# Side-chain replacements in a minibinder for the HPr-like protein Crh

The target is the HPr-like protein Crh from Pirellulaceae.

Target sequence: MTHQQATRRVEIKNRQGLHARPADAFVKLANQFQSEIEIERDTLRVSGKSILDLLTLVAEQGVQLTIIASGPDAEAAVDALAALVDSFVEEDEQPDTQPD

Starting binder sequence: SIIMRAIAKALEEKAEELIREGKGEKEVRKELIKLVNEVIELGDKTLLSDLKRKIEEAKSADEIYRYTKISIKALRQL

The predicted pose of the binder on its target:
Amino acid sequence: MTHQQATRRVEIKNRQGLHARPADAFVKLANQFQSEIEIERDTLRVSGKSILDLLTLVAEQGVQLTIIASGPDAEAAVDALAALVDSFVEEDEQPDTQPD
Amino acid sequence: SIIMRAIAKALEEKAEELIREGKGEKEVRKELIKLVNEVIELGDKTLLSDLKRKIEEAKSADEIYRYTKISIKALRQL
């Protein structure tokens, strides 16, 4: 079994930042990998498999995060998770359609 | 969703009750874990399992309430 560590720096580009919906999507994807996943902002490092931990980062638009994966599928995990973070921009491209 | 909002409301009402009654850390942990267990299969299992773990690991009532409040907000968004 290959044990590896991979890292990838990402930027939060969507206007609402890493709020509950993108955080939920991130954790559900992260849970598909065997690797341990951590997210680092500045000196704060939290579990990438905990929605509540991610929300405590308060990662607003423009914040840079580092994804750190450790385990047998680490490279695949950072690739997939970085691609997901990049996709959050698509949320900003949809017009607001139903104000209450 | 309607179900997530109902769970958020139940958590909020229980937390407010515990605060109003001045319950200590042990009762707060017990009552909120009991409620989470009652709703975990109805809601987002990933979020609610995470909350249960945070409540179990917390070292003060304030820490329990902090994670509960974050979870209530998240449930209303989901």

All structures and binding outcomes here are computer predictions, not measurements.

## R66E+L78I

What happens when the starting binder takes R66E in helix 4 and L78I at its C-terminus?

Predicted binding is reduced, and the starting design remains the incumbent, the best so far. Binder R66 only grazes target T56, while L78 rests against target A20, R21 and D24. The variant cannot be placed reliably on the target, so the contacts do not reveal whether the charge reversal or the altered branching is responsible.

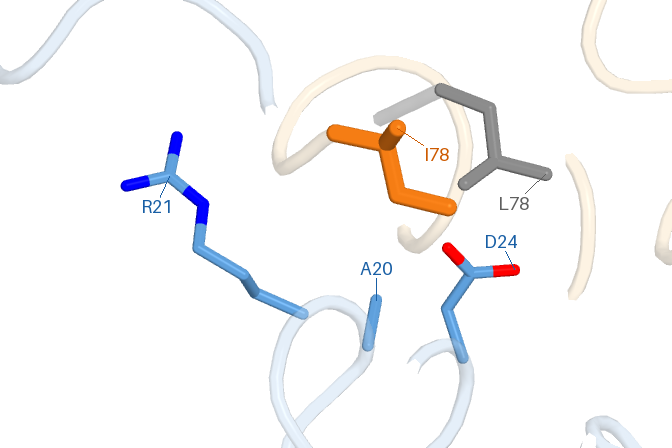
L78I is shown beside target A20, R21 and D24, with the old side chain in gray, the new one in orange and target residues in blue. Here and below, any dashes link polar atoms that lie close in one sampled model; the description keeps to bonds found in a majority of the models.

## T46N+K54H

How does the binder fare with T46N and K54H, both in helix 3?

Predicted binding is essentially unchanged, and neither replacement is kept. Binder position 46 gives up its packing on target I51 and just brushes target K28. H54 forms a hydrogen bond to target D53 where lysine makes a salt bridge, and binder L47 loses contact with target L52. Together, these shifts appear tolerable.

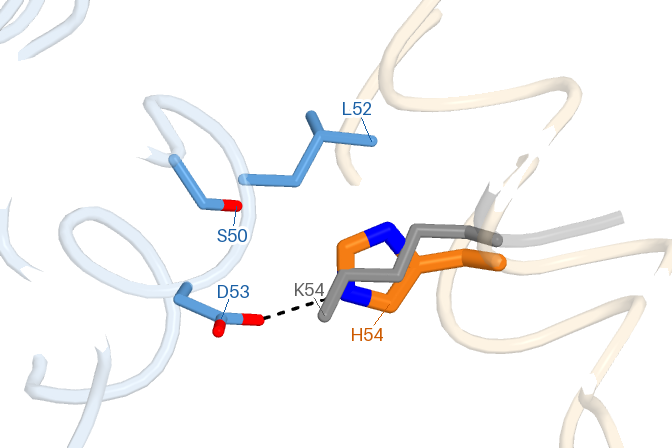
K54H is shown with target S50, L52 and D53.

## T46D+R66K

What comes of pairing T46D in helix 3 with R66K in helix 4?

The calculation has no clear preference, so the incumbent stays. Binder D46 trades packing on target I51 for a salt bridge with target K28, but it also lies near the negative charge of target D24, so attraction and repulsion may cancel. K66 has no lasting contact, a small change from arginine's faint touch on target T56.

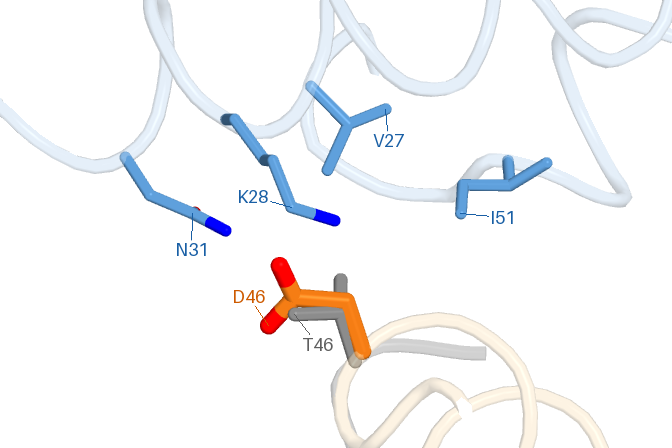
T46D is shown with target V27, K28, N31 and I51.

## T46S+L78A

What if two side chains are shortened, through T46S and L78A?

This variant is disfavored by the calculation and set aside. Both replacements remove carbon from packing positions: binder T46 lies against target I51, and L78 against target A20, R21 and D24. Lost nonpolar contact is a plausible cause, but the variant has no dependable bound arrangement, and the two effects cannot be separated.

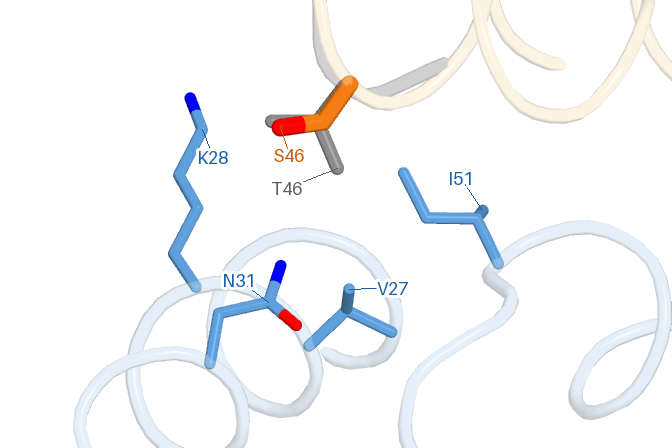
T46S is laid onto the incumbent's pose near target V27, K28, N31 and I51.

## D50L

How does D50L, in helix 3, affect the design?

Predicted binding is greatly reduced, and the aspartate stays. Binder D50 hydrogen-bonds to target S50 and to the backbone of target I51 and L52, while packing against S50 and L52. These backbone groups lie at the start of a target helix, where exposed NH groups typically welcome a carboxylate. Leucine's side chain cannot accept hydrogen bonds, which probably explains why no convincing complex emerges.

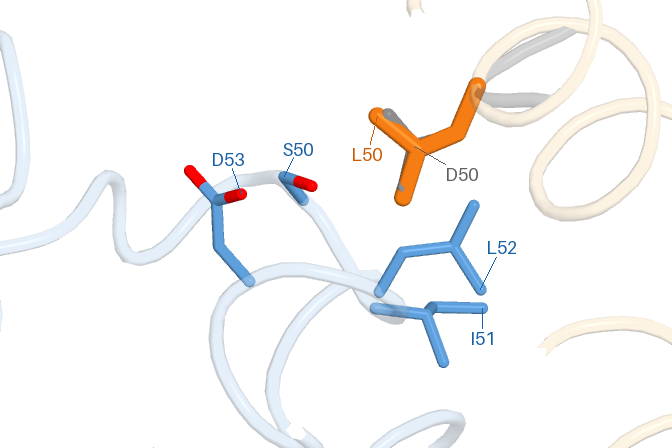
D50L is overlaid on the incumbent's pose beside target S50, I51, L52 and D53.

## R66F+S71A

What do R66F and S71A do together in helix 4?

The pair is strongly favored by the calculation and becomes the incumbent. Binder F66 packs against target T56, which arginine scarcely reaches, while A71 only skims target L52, as serine does. An aromatic ring can cover threonine's methyl group, and alanine generally suits a helix better than serine. The visible gain is at position 66, but either replacement could contribute.

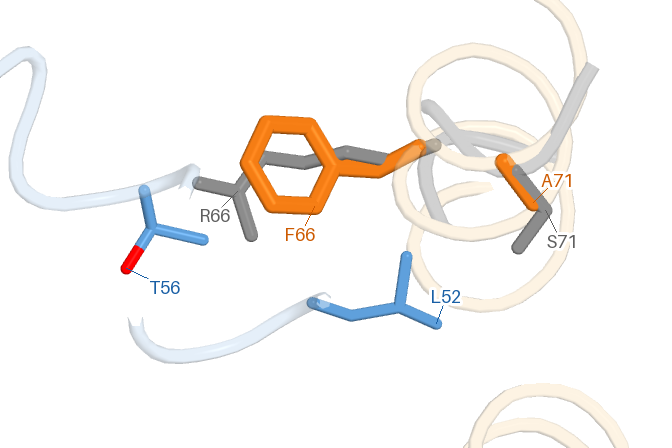
R66F+S71A is shown with target L52 and T56.

## D50V

How does the new incumbent respond to D50V in helix 3?

Predicted binding is sharply reduced, so the replacement is dropped. Valine's side chain cannot reproduce the hydrogen bonds from binder D50 to target S50 and the backbone of I51 and L52, and the variant finds no reliable placement. As with leucine, a nonpolar group probably leaves this polar site unsatisfied.

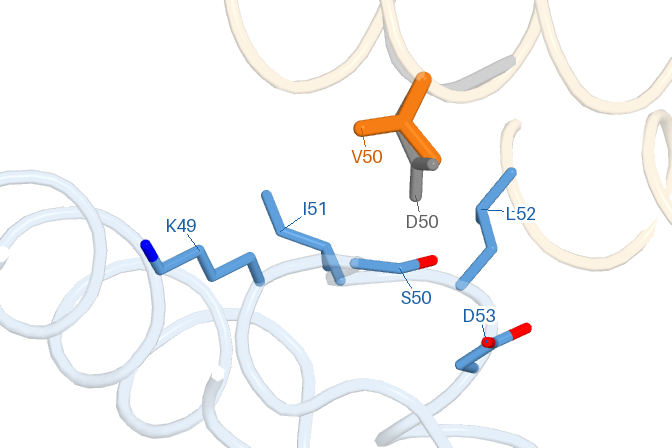
D50V is superimposed on the incumbent's pose near target K49, S50, I51, L52 and D53.

## D50Q

What about D50Q, which puts a neutral, polar side chain there?

It is strongly disfavored by the calculation, and the incumbent stands. Glutamine can form hydrogen bonds, yet no trustworthy complex is predicted. It is longer than aspartate and uncharged, which suggests that the site at target S50, I51 and L52 needs a particular reach or charge as well as polarity.

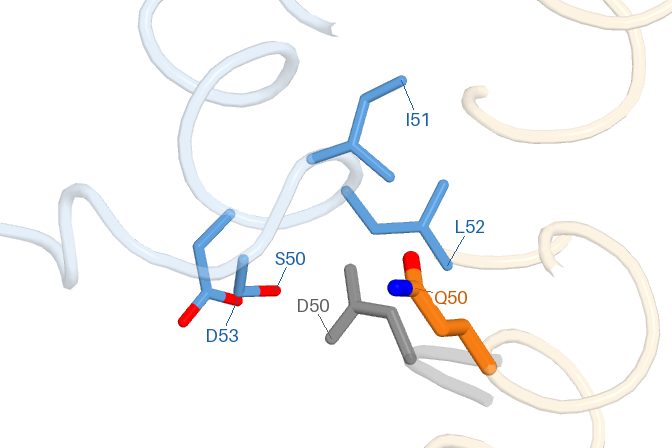
D50Q is shown with target S50, I51, L52 and D53.

## D44N

What is the effect of D44N, in the loop before helix 3?

Predicted binding is improved, and this variant becomes the incumbent. Binder D44 makes a salt bridge with target K28 but sits close to the like charge of target D24. Asparagine gives up the salt bridge and hydrogen-bonds to D24. Turning a repulsive neighbor into a partner, with little change in size, seems to outweigh the lost ion pair.

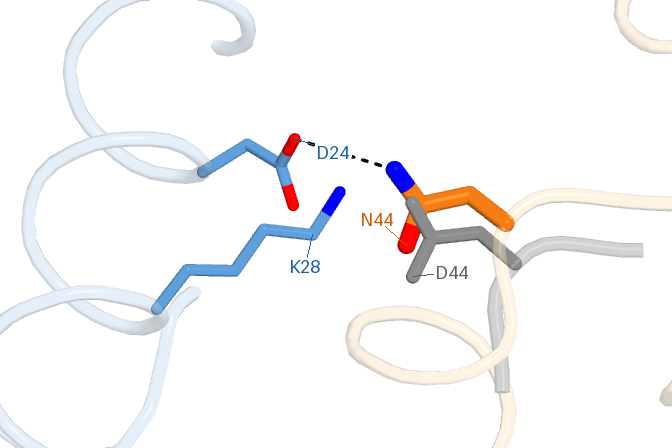
D44N is shown with target D24 and K28.

## K54R+L78E

How does the design fare with K54R in helix 3 and L78E at the C-terminus?

Predicted binding is greatly reduced, and both replacements are discarded. In the incumbent, binder K54 lies against target L52 and forms a salt bridge with target D53, while L78 covers target A20, R21 and D24. Glutamate might be repelled by D24, and arginine might fit differently despite keeping the charge. Without a credible bound structure, both ideas remain conjecture.

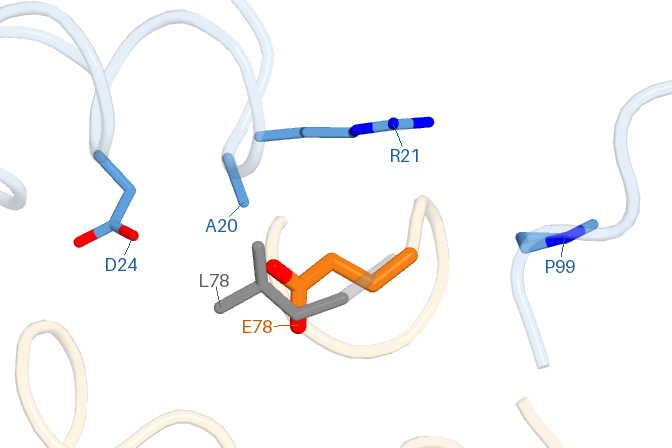
L78E is shown with target A20, R21, D24 and P99.

## D50Y+A71I

What follows from D50Y in helix 3 together with A71I in helix 4?

The variant is heavily disfavored by the calculation and is not kept. Tyrosine puts a large ring where binder D50 bonds to target S50, I51 and L52, and isoleucine adds bulk where A71 lightly touches target L52. Its placement on the target is uncertain. Given the earlier single replacements, losing D50 could suffice, so little can be concluded about A71I.

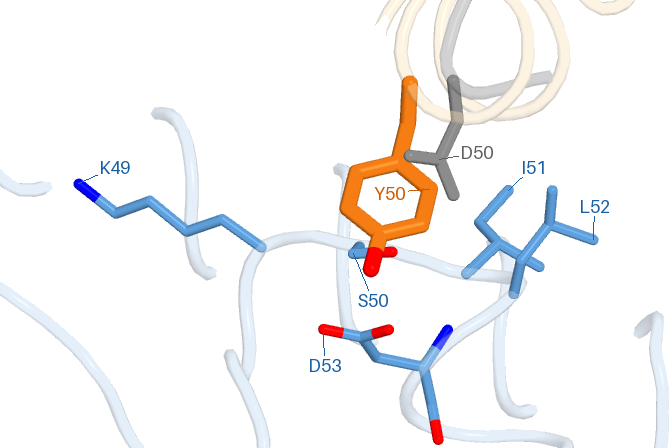
D50Y is laid onto the incumbent's pose beside target K49, S50, I51, L52 and D53.

## L47V+D50E

What happens in helix 3 with L47V and D50E?

Predicted binding is reduced by a wide margin, leaving the incumbent in place. Binder E50 still hydrogen-bonds to target S50 and packs there, but loses the backbone bonds to target I51 and L52. V47 keeps leucine's contact with target I51 but not L52. Elsewhere, binder N44 loses its bond to target D24, and I70 its contact with target L52. Charge alone seems unable to preserve aspartate's bonding, although L47V may share the blame.

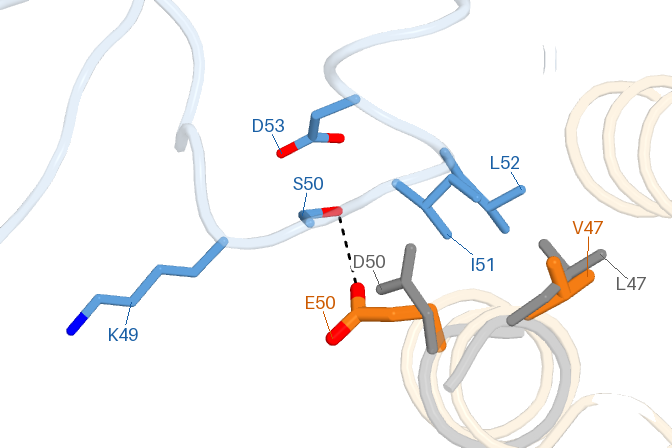
L47V+D50E is shown with target K49, S50, I51, L52 and D53.

## R53Y+L78R

Where do R53Y in helix 3 and L78R at the C-terminus leave the design?

The pair is strongly disfavored by the calculation and is dropped. Binder R53 hardly touches target S50, and tyrosine makes no persistent contact. R78 abandons leucine's packing on target A20, R21 and D24, merely brushing target H19, R21 and Q98. Binder N44 also loses its bond to target D24. The contacts point toward position 78, where a positive charge may sit poorly beside target R21, but its effect is not isolated.

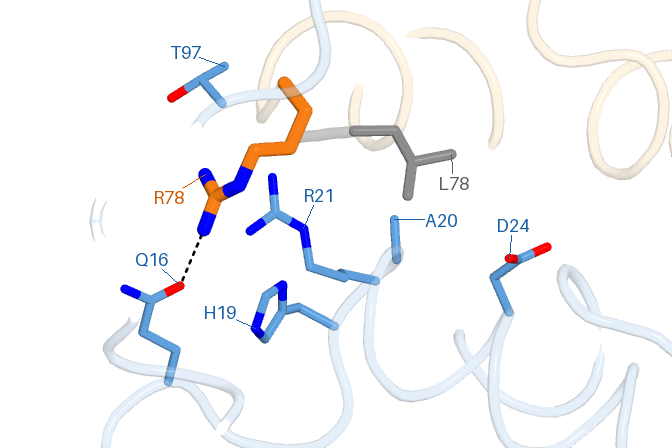
L78R is shown with target Q16, H19, A20, R21, D24 and T97.

## I70L+A71L

What if helix 4 takes adjacent leucines, I70L and A71L?

Predicted binding is greatly reduced, and the incumbent is retained. Binder L70 keeps isoleucine's packing on target L52 and L55 and adds T56, while L71, like alanine, only grazes target L52. Binder T46 loses its contact with target I51. These modest changes do not readily explain so large a drop.

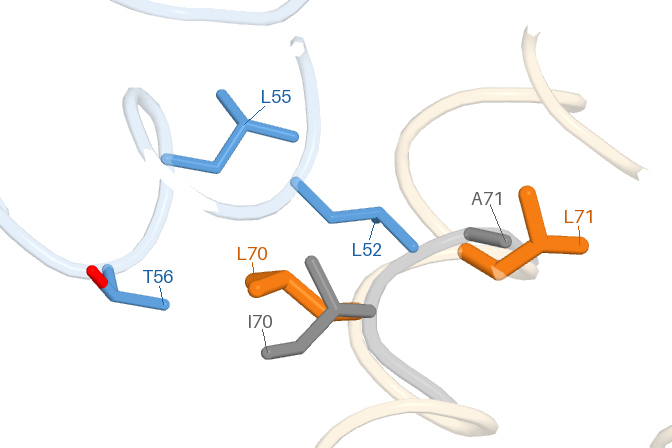
I70L+A71L is shown with target L52, L55 and T56.

## K54N+I70L

How does I70L behave alongside K54N in helix 3?

This variant is strongly disfavored by the calculation, so neither replacement carries forward. The short, neutral binder N54 loses lysine's packing on target L52 and its salt bridge with target D53, barely reaching either. L70 still meets target L52 and L55, and binder S1 gains a contact with the target's terminal D100. Losing lysine's contacts may be costly, but I70L appears in both this variant and the previous one and may be harmful itself.

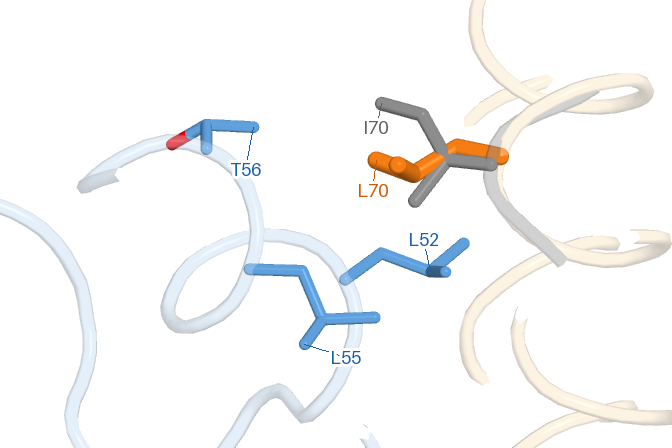
I70L is shown with target L52, L55 and T56.

## D50S

What does a small hydroxyl side chain do in helix 3, with D50S?

Predicted binding is sharply reduced, and D50 is retained. The binder's new serine hydrogen-bonds to target S50 and the backbone of target L52, and still packs against L52. It lacks aspartate's bond to the target I51 backbone, its packing on target S50 and its charge. A partial copy of the aspartate's interactions appears insufficient.

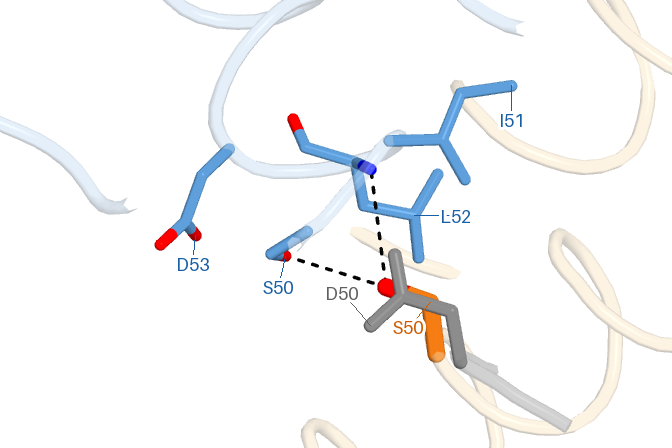
Binder D50S is shown with target S50, I51, L52 and D53.

## T46V+L78F

What results from T46V in helix 3 and L78F at the C-terminus?

Predicted binding is improved, and the variant takes over as incumbent. Binder V46 swaps threonine's hydroxyl for a methyl group, keeping contact with target I51 and adding packing on target K28. F78 retains leucine's contacts with target A20, R21 and D24, and its backbone gains a hydrogen bond to R21. Both side chains may suit the carbon-rich stretches of the target's lysine and arginine, though the credit cannot be divided.

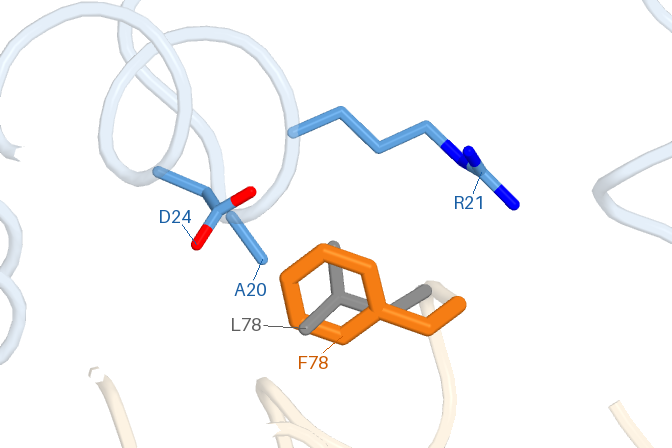
L78F is shown with target A20, R21 and D24.

## N44I+V46Y

How do N44I in the loop and V46Y in helix 3 fare together?

They are heavily disfavored by the calculation, and the incumbent stays. Isoleucine removes the amide of binder N44, which hydrogen-bonds to target D24. Tyrosine may be too large for the place V46 occupies against target K28 and I51. No reliable complex is available to distinguish these explanations.

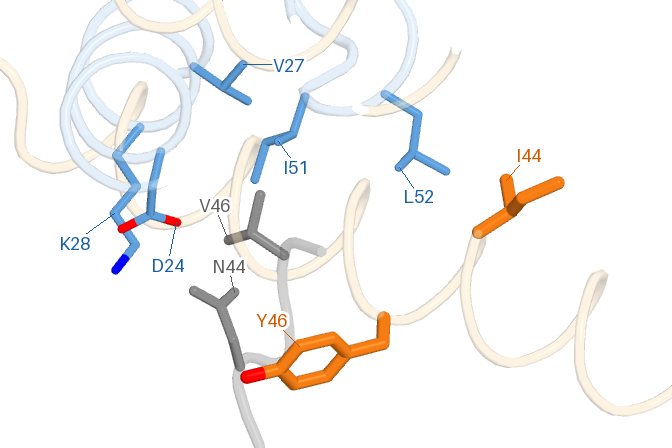
N44I+V46Y is overlaid on the incumbent's pose near target D24, V27, K28, I51 and L52.

## D44N+T46V+R66F+S71A+L78F

Which design is best overall?

The last incumbent carries these five replacements. Its predicted binding is greatly improved over the start, and its interface is modelled with confidence.

Final binder sequence: SIIMRAIAKALEEKAEELIREGKGEKEVRKELIKLVNEVIELGNKVLLSDLKRKIEEAKSADEIYFYTKIAIKALRQF

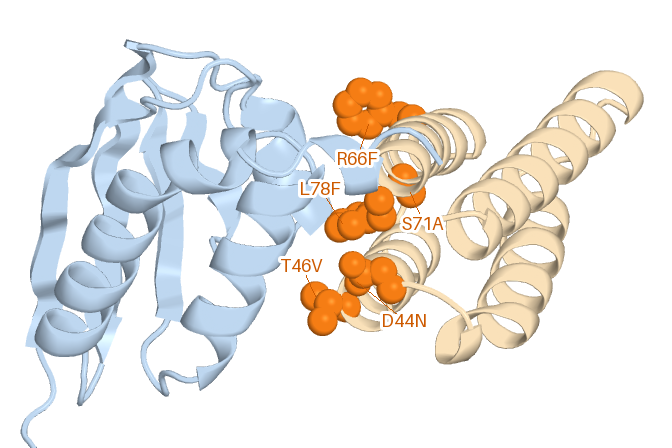
The final complex shows the target in pale blue and the binder in pale orange, with side chains that differ from the start as orange spheres.

## What does this target want from a binder?

The predictions most clearly favor aspartate at binder position 50, bonding to target S50 and the backbone of I51 and L52. Leucine, valine, glutamine and serine are each strongly disfavored alone, as are the paired variants containing glutamate or tyrosine.

Around that polar anchor, the favored design offers mostly nonpolar surface. Binder L47, L51, Y67 and I70 gather around target L52, with L47 also reaching I51 and I70 reaching L55. Binder K54 adds packing and a salt bridge to target D53, although histidine is tolerated in one pair. Binder Q77 hydrogen-bonds to target A20 and R21.

At the edges, the predictions favor a neutral amide at binder position 44, facing target D24. On evidence from pairs only, they also favor valine at 46 against target K28 and I51, phenylalanine at 66 against target T56, alanine at 71, and phenylalanine at 78 over target A20, R21 and D24.

The predictions argue above all against replacing binder D50. More tentatively, since these replacements never appear alone, they discourage a charged or very small residue at 78, bulk at 71, leucine at 70, and isoleucine at 44 combined with tyrosine at 46.